# Questions and Answers on a Minibinder for a Clostridia Acetyltransferase

The target is a GNAT family N-acetyltransferase from Clostridia.

Target sequence: MKTKYEFRDILPEELDQVIQIEQICFPPNEACSAKSMRERVANAPETFMVAVDKETGKVAGFLNGVATDEAVFRDEFFTDSTLHNPEGKNVMLLGLDVLPEYRHQGLAREIMTQYVEREQKRGRECLYLTCLDNKVEMYKKMDYTDNGISGSAWGGEEWHDMSRKIR

Starting binder sequence: MSLEELARRAYEAYAEKGLDAPVTFRREGSTIYMSVGVVSATWDLDDPEDREHFRQFAESLGMDFEELIAQ

In silico complex, binder last:
């Protein structure tokens, strides 16, 4: 099947792109710092999926996270990638980013679909994320359950804890 | 308030987070062109989702969105 995008693990040379994409996609109070992103790419590349535009060879979007046996999302996952355990039964998703010009094509949903399929093959049990209130319905359509208001205070915002069983 | 001021504020915010990359904004009609380092992006102000995303971005840096796009 022909596709417009390649979905794969991030490559080291794509680091600057994902750092810069994160700053475009999120306001400064929410965006992951360059330091944290560098550490995620170094420590958890196998749970960092990029969507690469085959025509330009550039990253159009990505979904990243860290694997863990923990089942409760907490803000330390955003800043401490040494918490990543490749054998973890769950994945804490840290960012789903799509550049503005790549929106309205279903790319965010396709990235999630590809990510879920890969983590299912790896035997993961659950995916966890937090999202703002205005994204709850989007993630429910991606088969996530809204577990209510999170303990997360990231960026000074109010978040919902979302989870999806994938086994 | 101007797109040049937005770029300066974005650069300063990013620099505080350890990102040393040039930031530019330019507008042509309803389209905002942005670059950060090696990445470029566009925002269509006629698209409600792009408009709301750009508004949130600009206001998080203390810009007055309506004044900014009135130019």

Every structure and every verdict on binding here is inferred from computed models; nothing was measured.

## Helix 2 and the paired strands

Would you be able to tell me whether Glu49→Phe, on the binder's helix 2, damages the interface between this binder and the target?

Prediction: No, binding likely holds, at about the same level. Glu49 packs against the target's His104, and Phe49 does too. Elsewhere, binder Asp47 loses its hydrogen bond to His104, and His53 loses one to the backbone of Ile24. The aromatic ring may make up for these losses by resting on His104. The working design stays the starting one.

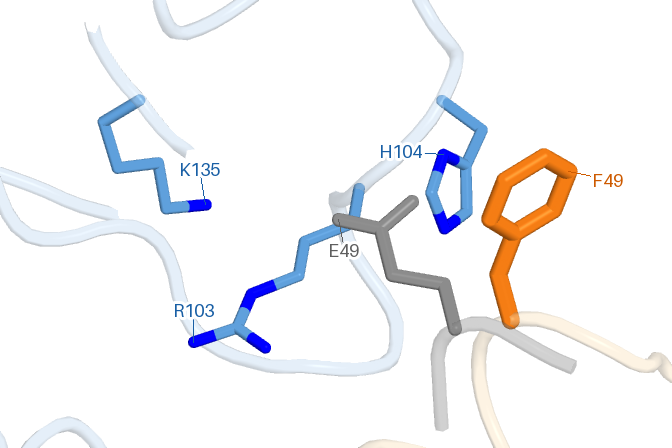
Close-up of Glu49→Phe, with the old side chain gray, the new one orange, and the target's Arg103, His104 and Lys135 blue. Here and below, any dashes link polar atoms that lie close in one sampled model; the text counts only contacts that most of the models share.

If we introduced Met34→Ser/Ala41→Ile, on strands 2 and 3, should we expect the binder to improve?

Prediction: No, expect a decline. In the working design, Met34 and Ala41 both pack on the target's Ile24. The variant has no binding pose the model trusts, so its new contacts can't be read. Serine is small and polar, a poor match for greasy Ile24, while isoleucine adds bulk; which one matters more is unresolved. The working design is unchanged.

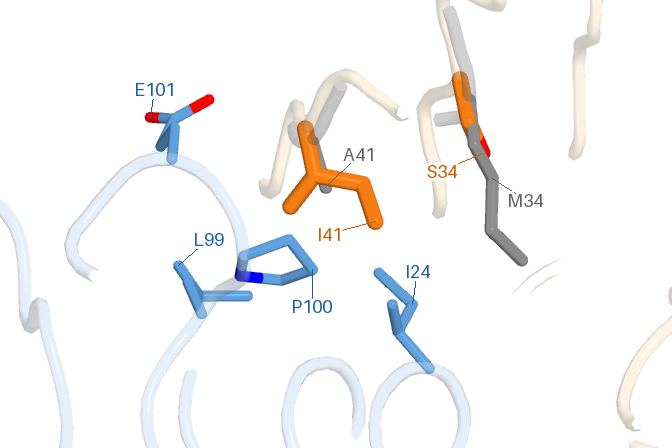
Close-up of Met34→Ser/Ala41→Ile, with the target's Ile24, Leu99, Pro100 and Glu101.

Would swapping the working design for the Ala21→Leu/Asp50→Tyr/Phe57→Leu variant, which changes a loop and two helix 2 positions, improve our hit against the target?

Prediction: No, it's a lateral change. Leu21 now packs on the target's Gln20, which Ala21 only grazed. Tyr50 packs on Pro100, Arg103 and His104 and hydrogen-bonds to the backbone of Pro100, where Asp50 was merely nearby. Leu57 stays marginal, as Phe57 was. Meanwhile Glu49 loses its packing on His104 and His53 its packing on Arg103, which may offset the gains. The working design stays.

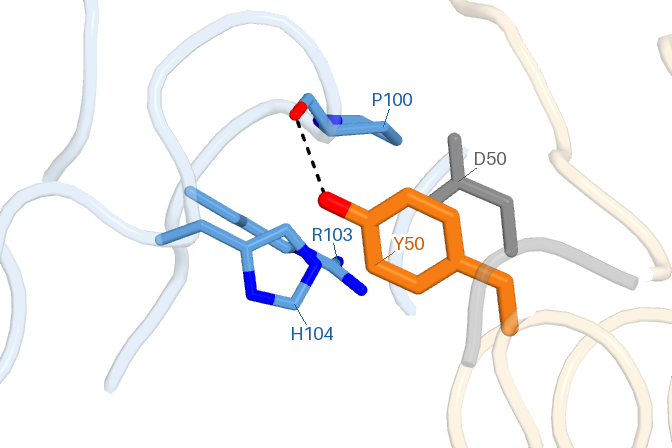
Close-up of Asp50→Tyr, with the target's Pro100, Arg103 and His104.

## The strand face and its neighboring loops

Estimate whether Leu19→Phe/Val39→Tyr/Ala41→Ile, one loop and two strand 3 substitutions, improves, impairs, or maintains binding.

Prediction: Likely impairs. Leu19 packs on the target's Ile19 and Gln20. Val39 packs on Gln17, Gln20, Ile21 and Leu99, and its backbone hydrogen-bonds to Gln20. Ala41 covers Ile24. All three side chains grow, perhaps too much for a close-fitting surface, and the model finds no dependable placement. The three effects can't be separated, and the working design remains.

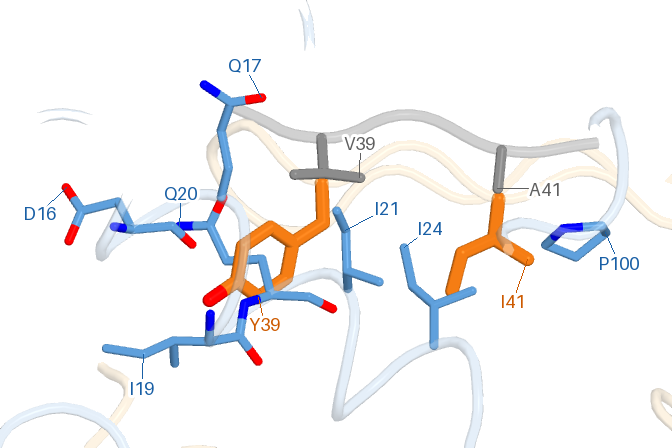
Close-up of Val39→Tyr and Ala41→Ile, the variant laid onto the earlier design's pose, with the target's Asp16, Gln17, Ile19, Gln20, Ile21, Ile24 and Pro100.

Would you be able to tell me whether Ala41→Arg/Thr42→Gln, side by side on strand 3, damages the interface?

Prediction: Yes, binding likely suffers. Ala41 packs on the target's Ile24, and Thr42 hydrogen-bonds to Glu101 through its own backbone. With the variant, the predicted pose is too uncertain to read. A long, charged arginine is a poor partner for greasy Ile24, which may contribute, but glutamine arrives with it and shares the doubt. The working design is kept.

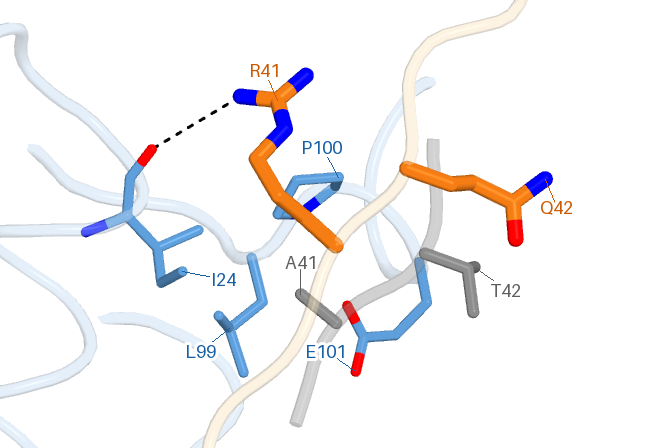
Close-up of Ala41→Arg/Thr42→Gln, with the target's Ile24, Leu99, Pro100 and Glu101.

If we introduced Val36→Ile/Asp47→Asn, on strand 2 and in a loop, should we expect the binder to improve?

Prediction: No, expect no meaningful change. Val36 packs on the target's Gln20 and Ile24; Ile36 keeps both and adds Gln23. Asn47 keeps the hydrogen bond to His104 that Asp47 makes and also packs on it. Binder Asp50 gains a hydrogen bond to His104 as well. These are conservative substitutions, so a similar fit is plausible, though the added contacts bring no predicted benefit. The working design carries on unaltered.

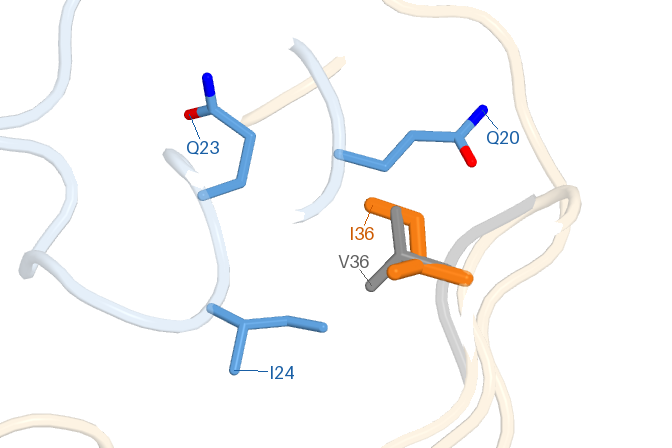
Close-up of Val36→Ile, with the target's Gln20, Gln23 and Ile24.

## Helix 1 and strand 2

Would swapping the working design for the Tyr14→Ala/Lys17→Arg/Ser40→Glu variant, with two helix 1 substitutions and one on strand 3, improve our hit?

Prediction: Yes, an improvement. Tyr14 packs on the target's Gln23, while Ala14 hardly reaches it. Arg17 keeps lysine's hydrogen bonds to the backbone of Pro28 and Ala31 and its packing on Pro28 and Ser33, then adds packing on Ala31 and a backbone-to-backbone bond with Ala34. Glu40, like Ser40, stays at the margin near Leu99 and Glu101. Arginine's larger charged group may suit this loop, but the three substitutions come together and none can be credited alone. All three carry forward.

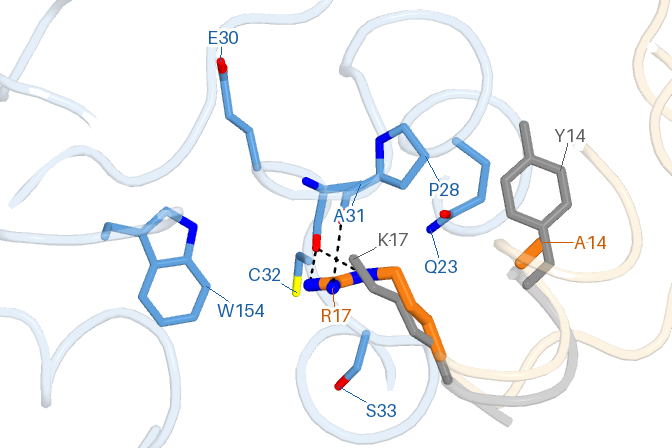
Close-up of Tyr14→Ala and Lys17→Arg, with the target's Gln23, Pro28, Glu30, Ala31, Cys32, Ser33 and Trp154.

Estimate whether Val36→Lys/Leu61→Ile, on strand 2 and helix 2, improves, impairs, or maintains binding.

Prediction: Likely impairs. Val36 packs on the target's Gln20 and Ile24, and Leu61 packs on Pro28. The variant yields no reliable pose. Lysine brings a positive charge to a spot where valine meets Ile24, a likely cause, since Leu61→Ile is the milder substitution; even so, the pair isn't separated. The working design stays.

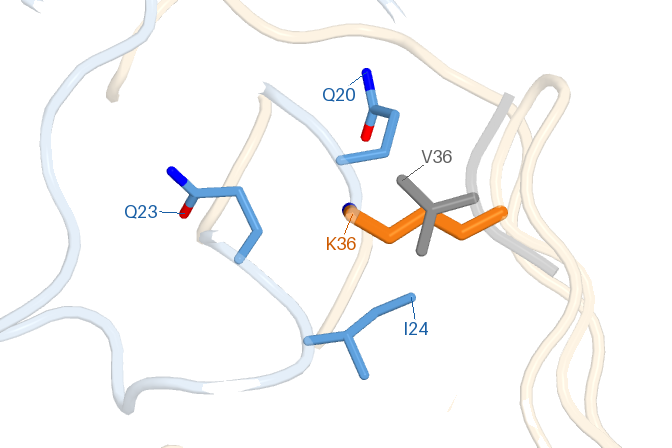
Close-up of Val36→Lys, with the target's Gln20, Gln23 and Ile24.

## Strand 3 and the loop beside it

Would you be able to tell me whether Trp43→Leu, on strand 3, damages the interface?

Prediction: No, it likely benefits binding. Trp43 packs on the target's Ile24 and Pro100, and Leu43 keeps only Pro100. Around it, though, binder Glu49 trades a hydrogen bond with His104 for a salt bridge with Arg103, and His53 packs on Cys25 and hydrogen-bonds to the backbone of Ile24. A smaller greasy side chain may let helix 2 sit better. This substitution stands alone, so the predicted gain is its own, and Leu43 joins the working design.

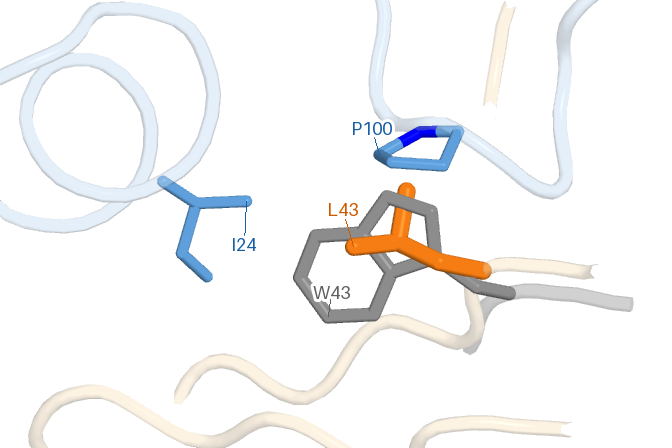
Close-up of Trp43→Leu, with the target's Ile24 and Pro100.

If we introduced Leu43→Ser at that same position, should we expect the binder to improve?

Prediction: No, expect a decline, and a large one. Leu43 packs on the target's Pro100; with Ser43 the model no longer gives a trustworthy pose. Serine is small and polar, so it probably can't replace the greasy contact with proline. As the only substitution, it bears the whole predicted loss. Leu43 stays.

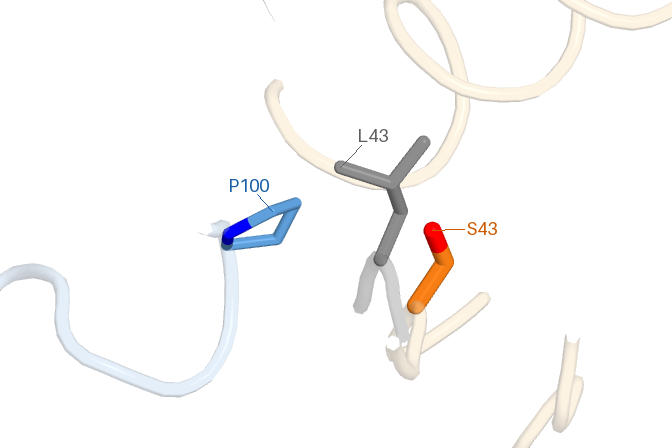
Close-up of Leu43→Ser, with the target's Pro100.

Would swapping the working design for the Gly18→Glu/Ala41→Phe variant, in a loop and on strand 3, improve our hit?

Prediction: No, a setback, and a large one. Gly18 sits at the edge of contact with the target's Ala34 and Arg38, while Ala41 packs on Ile24 and Pro100. The variant has no pose firm enough to interpret. Phenylalanine is far bulkier than alanine and may not fit, but Glu18 could also be responsible. The working design is retained.

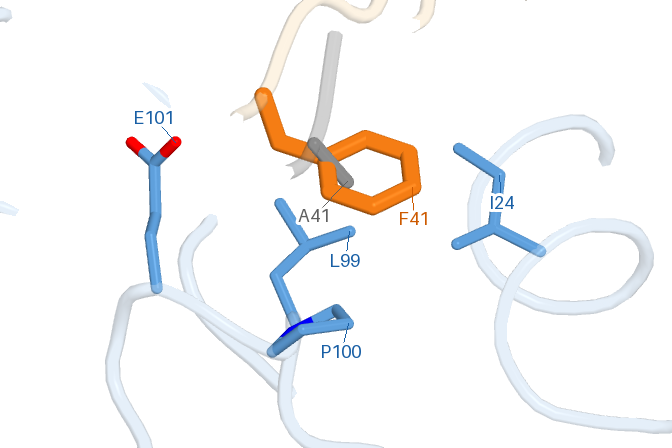
Close-up of Ala41→Phe, with the target's Ile24, Leu99, Pro100 and Glu101.

## Helix 2 beside the proline loop

Estimate whether Gln56→Glu/Phe57→Tyr, neighbors on helix 2, improves, impairs, or maintains binding.

Prediction: Likely improves, by a large margin. Phe57 packs on the target's Pro27; Tyr57 packs on both Pro27 and Pro28. Glu56, like Gln56, only skims Pro27 and Asn134. Backbone hydrogen bonds also appear from binder Arg17 to Lys35 and from Gly18 to Arg38, while Asp47 loses its bond to His104. Tyrosine keeps an aromatic ring for the prolines and adds a polar group, which may help, but the pair shares the credit. Both enter the working design.

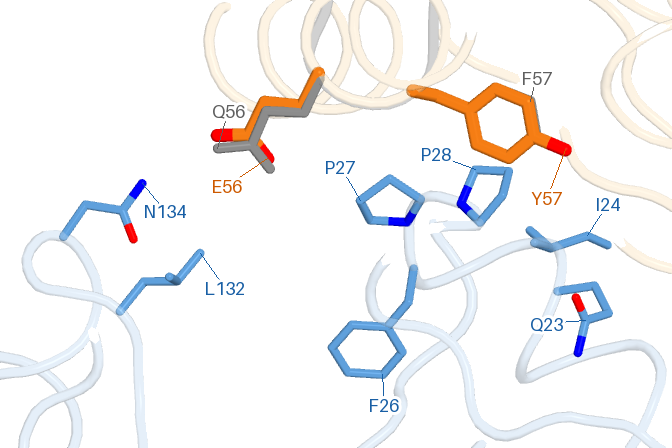
Close-up of Gln56→Glu/Phe57→Tyr, with the target's Gln23, Ile24, Phe26, Pro27, Pro28, Leu132 and Asn134.

## The strand edge, the Ile24 surface and helix 2

Would you be able to tell me whether Glu40→Lys, on strand 3, damages the interface?

Prediction: Yes, binding likely suffers. Both side chains stay on the fringe near the target's Glu101. Charge alone would favor lysine there, so the direct contacts don't explain the result. The backbone bonds from Arg17 to Lys35 and Gly18 to Arg38 disappear, which may matter, even as binder Ala13 and Leu19 gain packing. Glu40 stays in the working design.

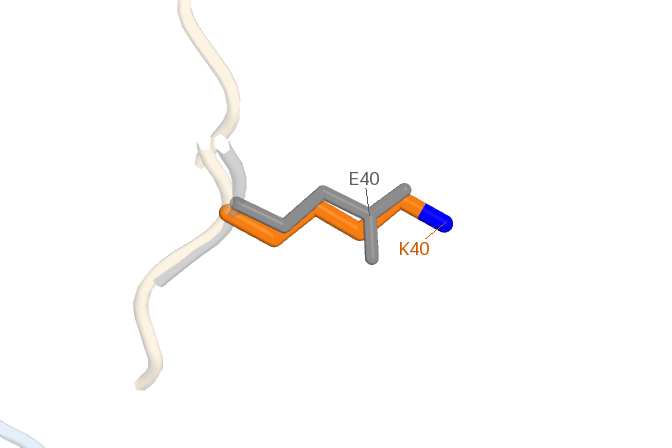
Close-up of Glu40→Lys, with no target residue close enough to be drawn.

If we introduced Ala41→Val/His53→Asn, on strand 3 and helix 2, should we expect the binder to improve?

Prediction: No, expect a decline, again large. Val41 keeps Ala41's packing on the target's Ile24 and Pro100 and adds Leu99 and Glu101. His53 packs on Cys25 and hydrogen-bonds to Arg103 and the backbone of Ile24; Asn53 only brushes Arg103. Losing those polar links is a plausible cause, but valine's part can't be excluded. The working design holds.

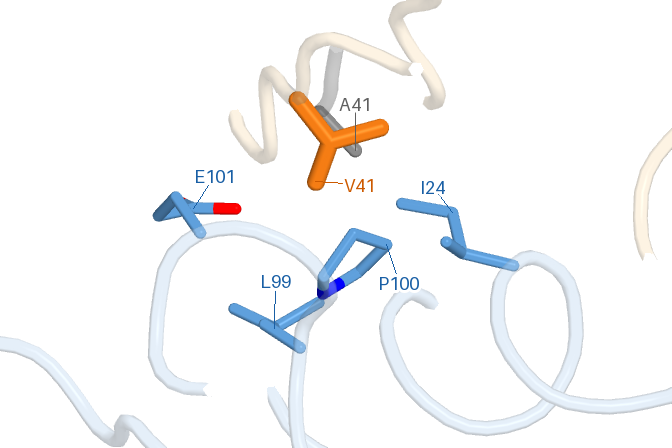
Close-up of Ala41→Val, with the target's Ile24, Leu99, Pro100 and Glu101.

Would swapping the working design for the Leu19→Ile/Val36→Met variant, in a loop and on strand 2, improve our hit?

Prediction: No, a setback, also large. Ile19 packs on the target's Ile19, Gln23 and Ala34, which Leu19 only grazes. Met36 keeps Gln20 and Gln23 but loses Ile24, and binder Ala41 loses Ile24 too. Weaker greasy cover over Ile24 may underlie the predicted loss, though the two substitutions remain entangled. Neither is adopted.

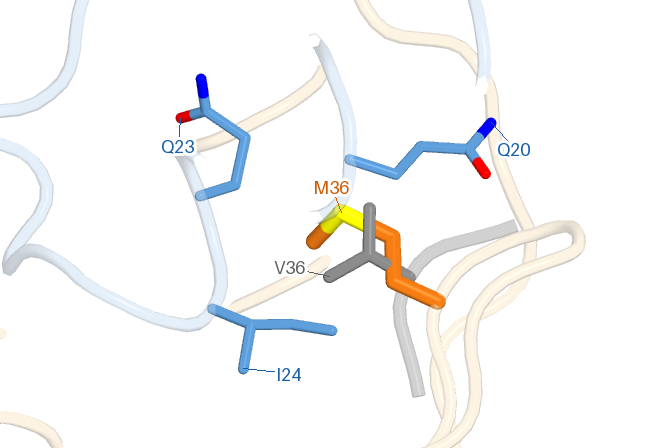
Close-up of Val36→Met, with the target's Gln20, Gln23 and Ile24.

Estimate whether Val36→Tyr/Glu56→Tyr, on strand 2 and helix 2, improves, impairs, or maintains binding.

Prediction: Likely impairs, by a large margin. Tyr36 keeps the target's Gln23 and Ile24 but gives up Gln20. Tyr56 gains plenty: packing on Pro27, Glu30 and Leu132, and hydrogen bonds to Glu30 and Glu157. Those contacts don't explain a loss. Tyrosine's bulk at position 36 may be at fault, but the pair leaves that open. The working design is unchanged.

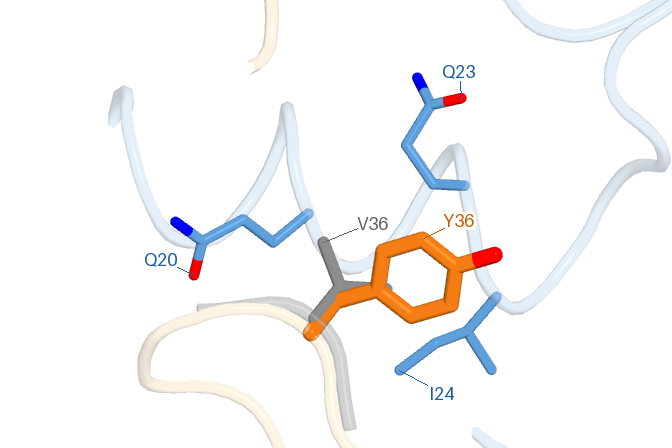
Close-up of Val36→Tyr, with the target's Gln20, Gln23 and Ile24.

## The final design

The overall best is the variant that brought in Glu56 and Tyr57, on top of Ala14, Arg17, Glu40 and Leu43. It is predicted to bind far better than the starting design.

Final binder sequence: MSLEELARRAYEAAAERGLDAPVTFRREGSTIYMSVGVVEATLDLDDPEDREHFREYAESLGMDFEELIAQ

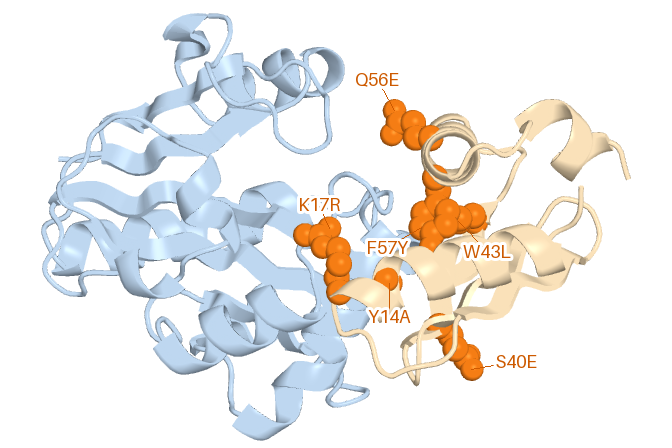
The whole final complex, with the target pale blue, the binder pale orange, and the side chains that differ from the start shown as orange spheres.

## What this target wants from a binder

The predictions favor a compact, greasy strand face over the target's Ile24 and Pro100. Position 43 gives the clearest lesson, since it was tested alone: leucine beats tryptophan, and serine fails badly. Position 41 appears to want alanine; isoleucine, arginine, phenylalanine and valine all accompany declines, though always with other substitutions. At 36, valine suits and isoleucine holds level, while lysine, methionine and tyrosine appear only in declining pairs.

On helix 2, the models favor an aromatic with a polar group at 57, beside Pro27 and Pro28, with Glu56 sharing the credit. His53 looks worth keeping for its polar links. Glu49 and Asp50 form salt bridges with the target's Arg103 in the final model, yet replacing either in the starting design cost little, so they look useful rather than proven essential.

On helix 1, Arg17 suits the loop around Ser33, though it arrived with Ala14 and Glu40. Lysine at 40 is best avoided, for reasons the contacts leave unclear. Above all, the predictions warn against bulk or charge over Ile24, and against assuming that more contacts mean better binding.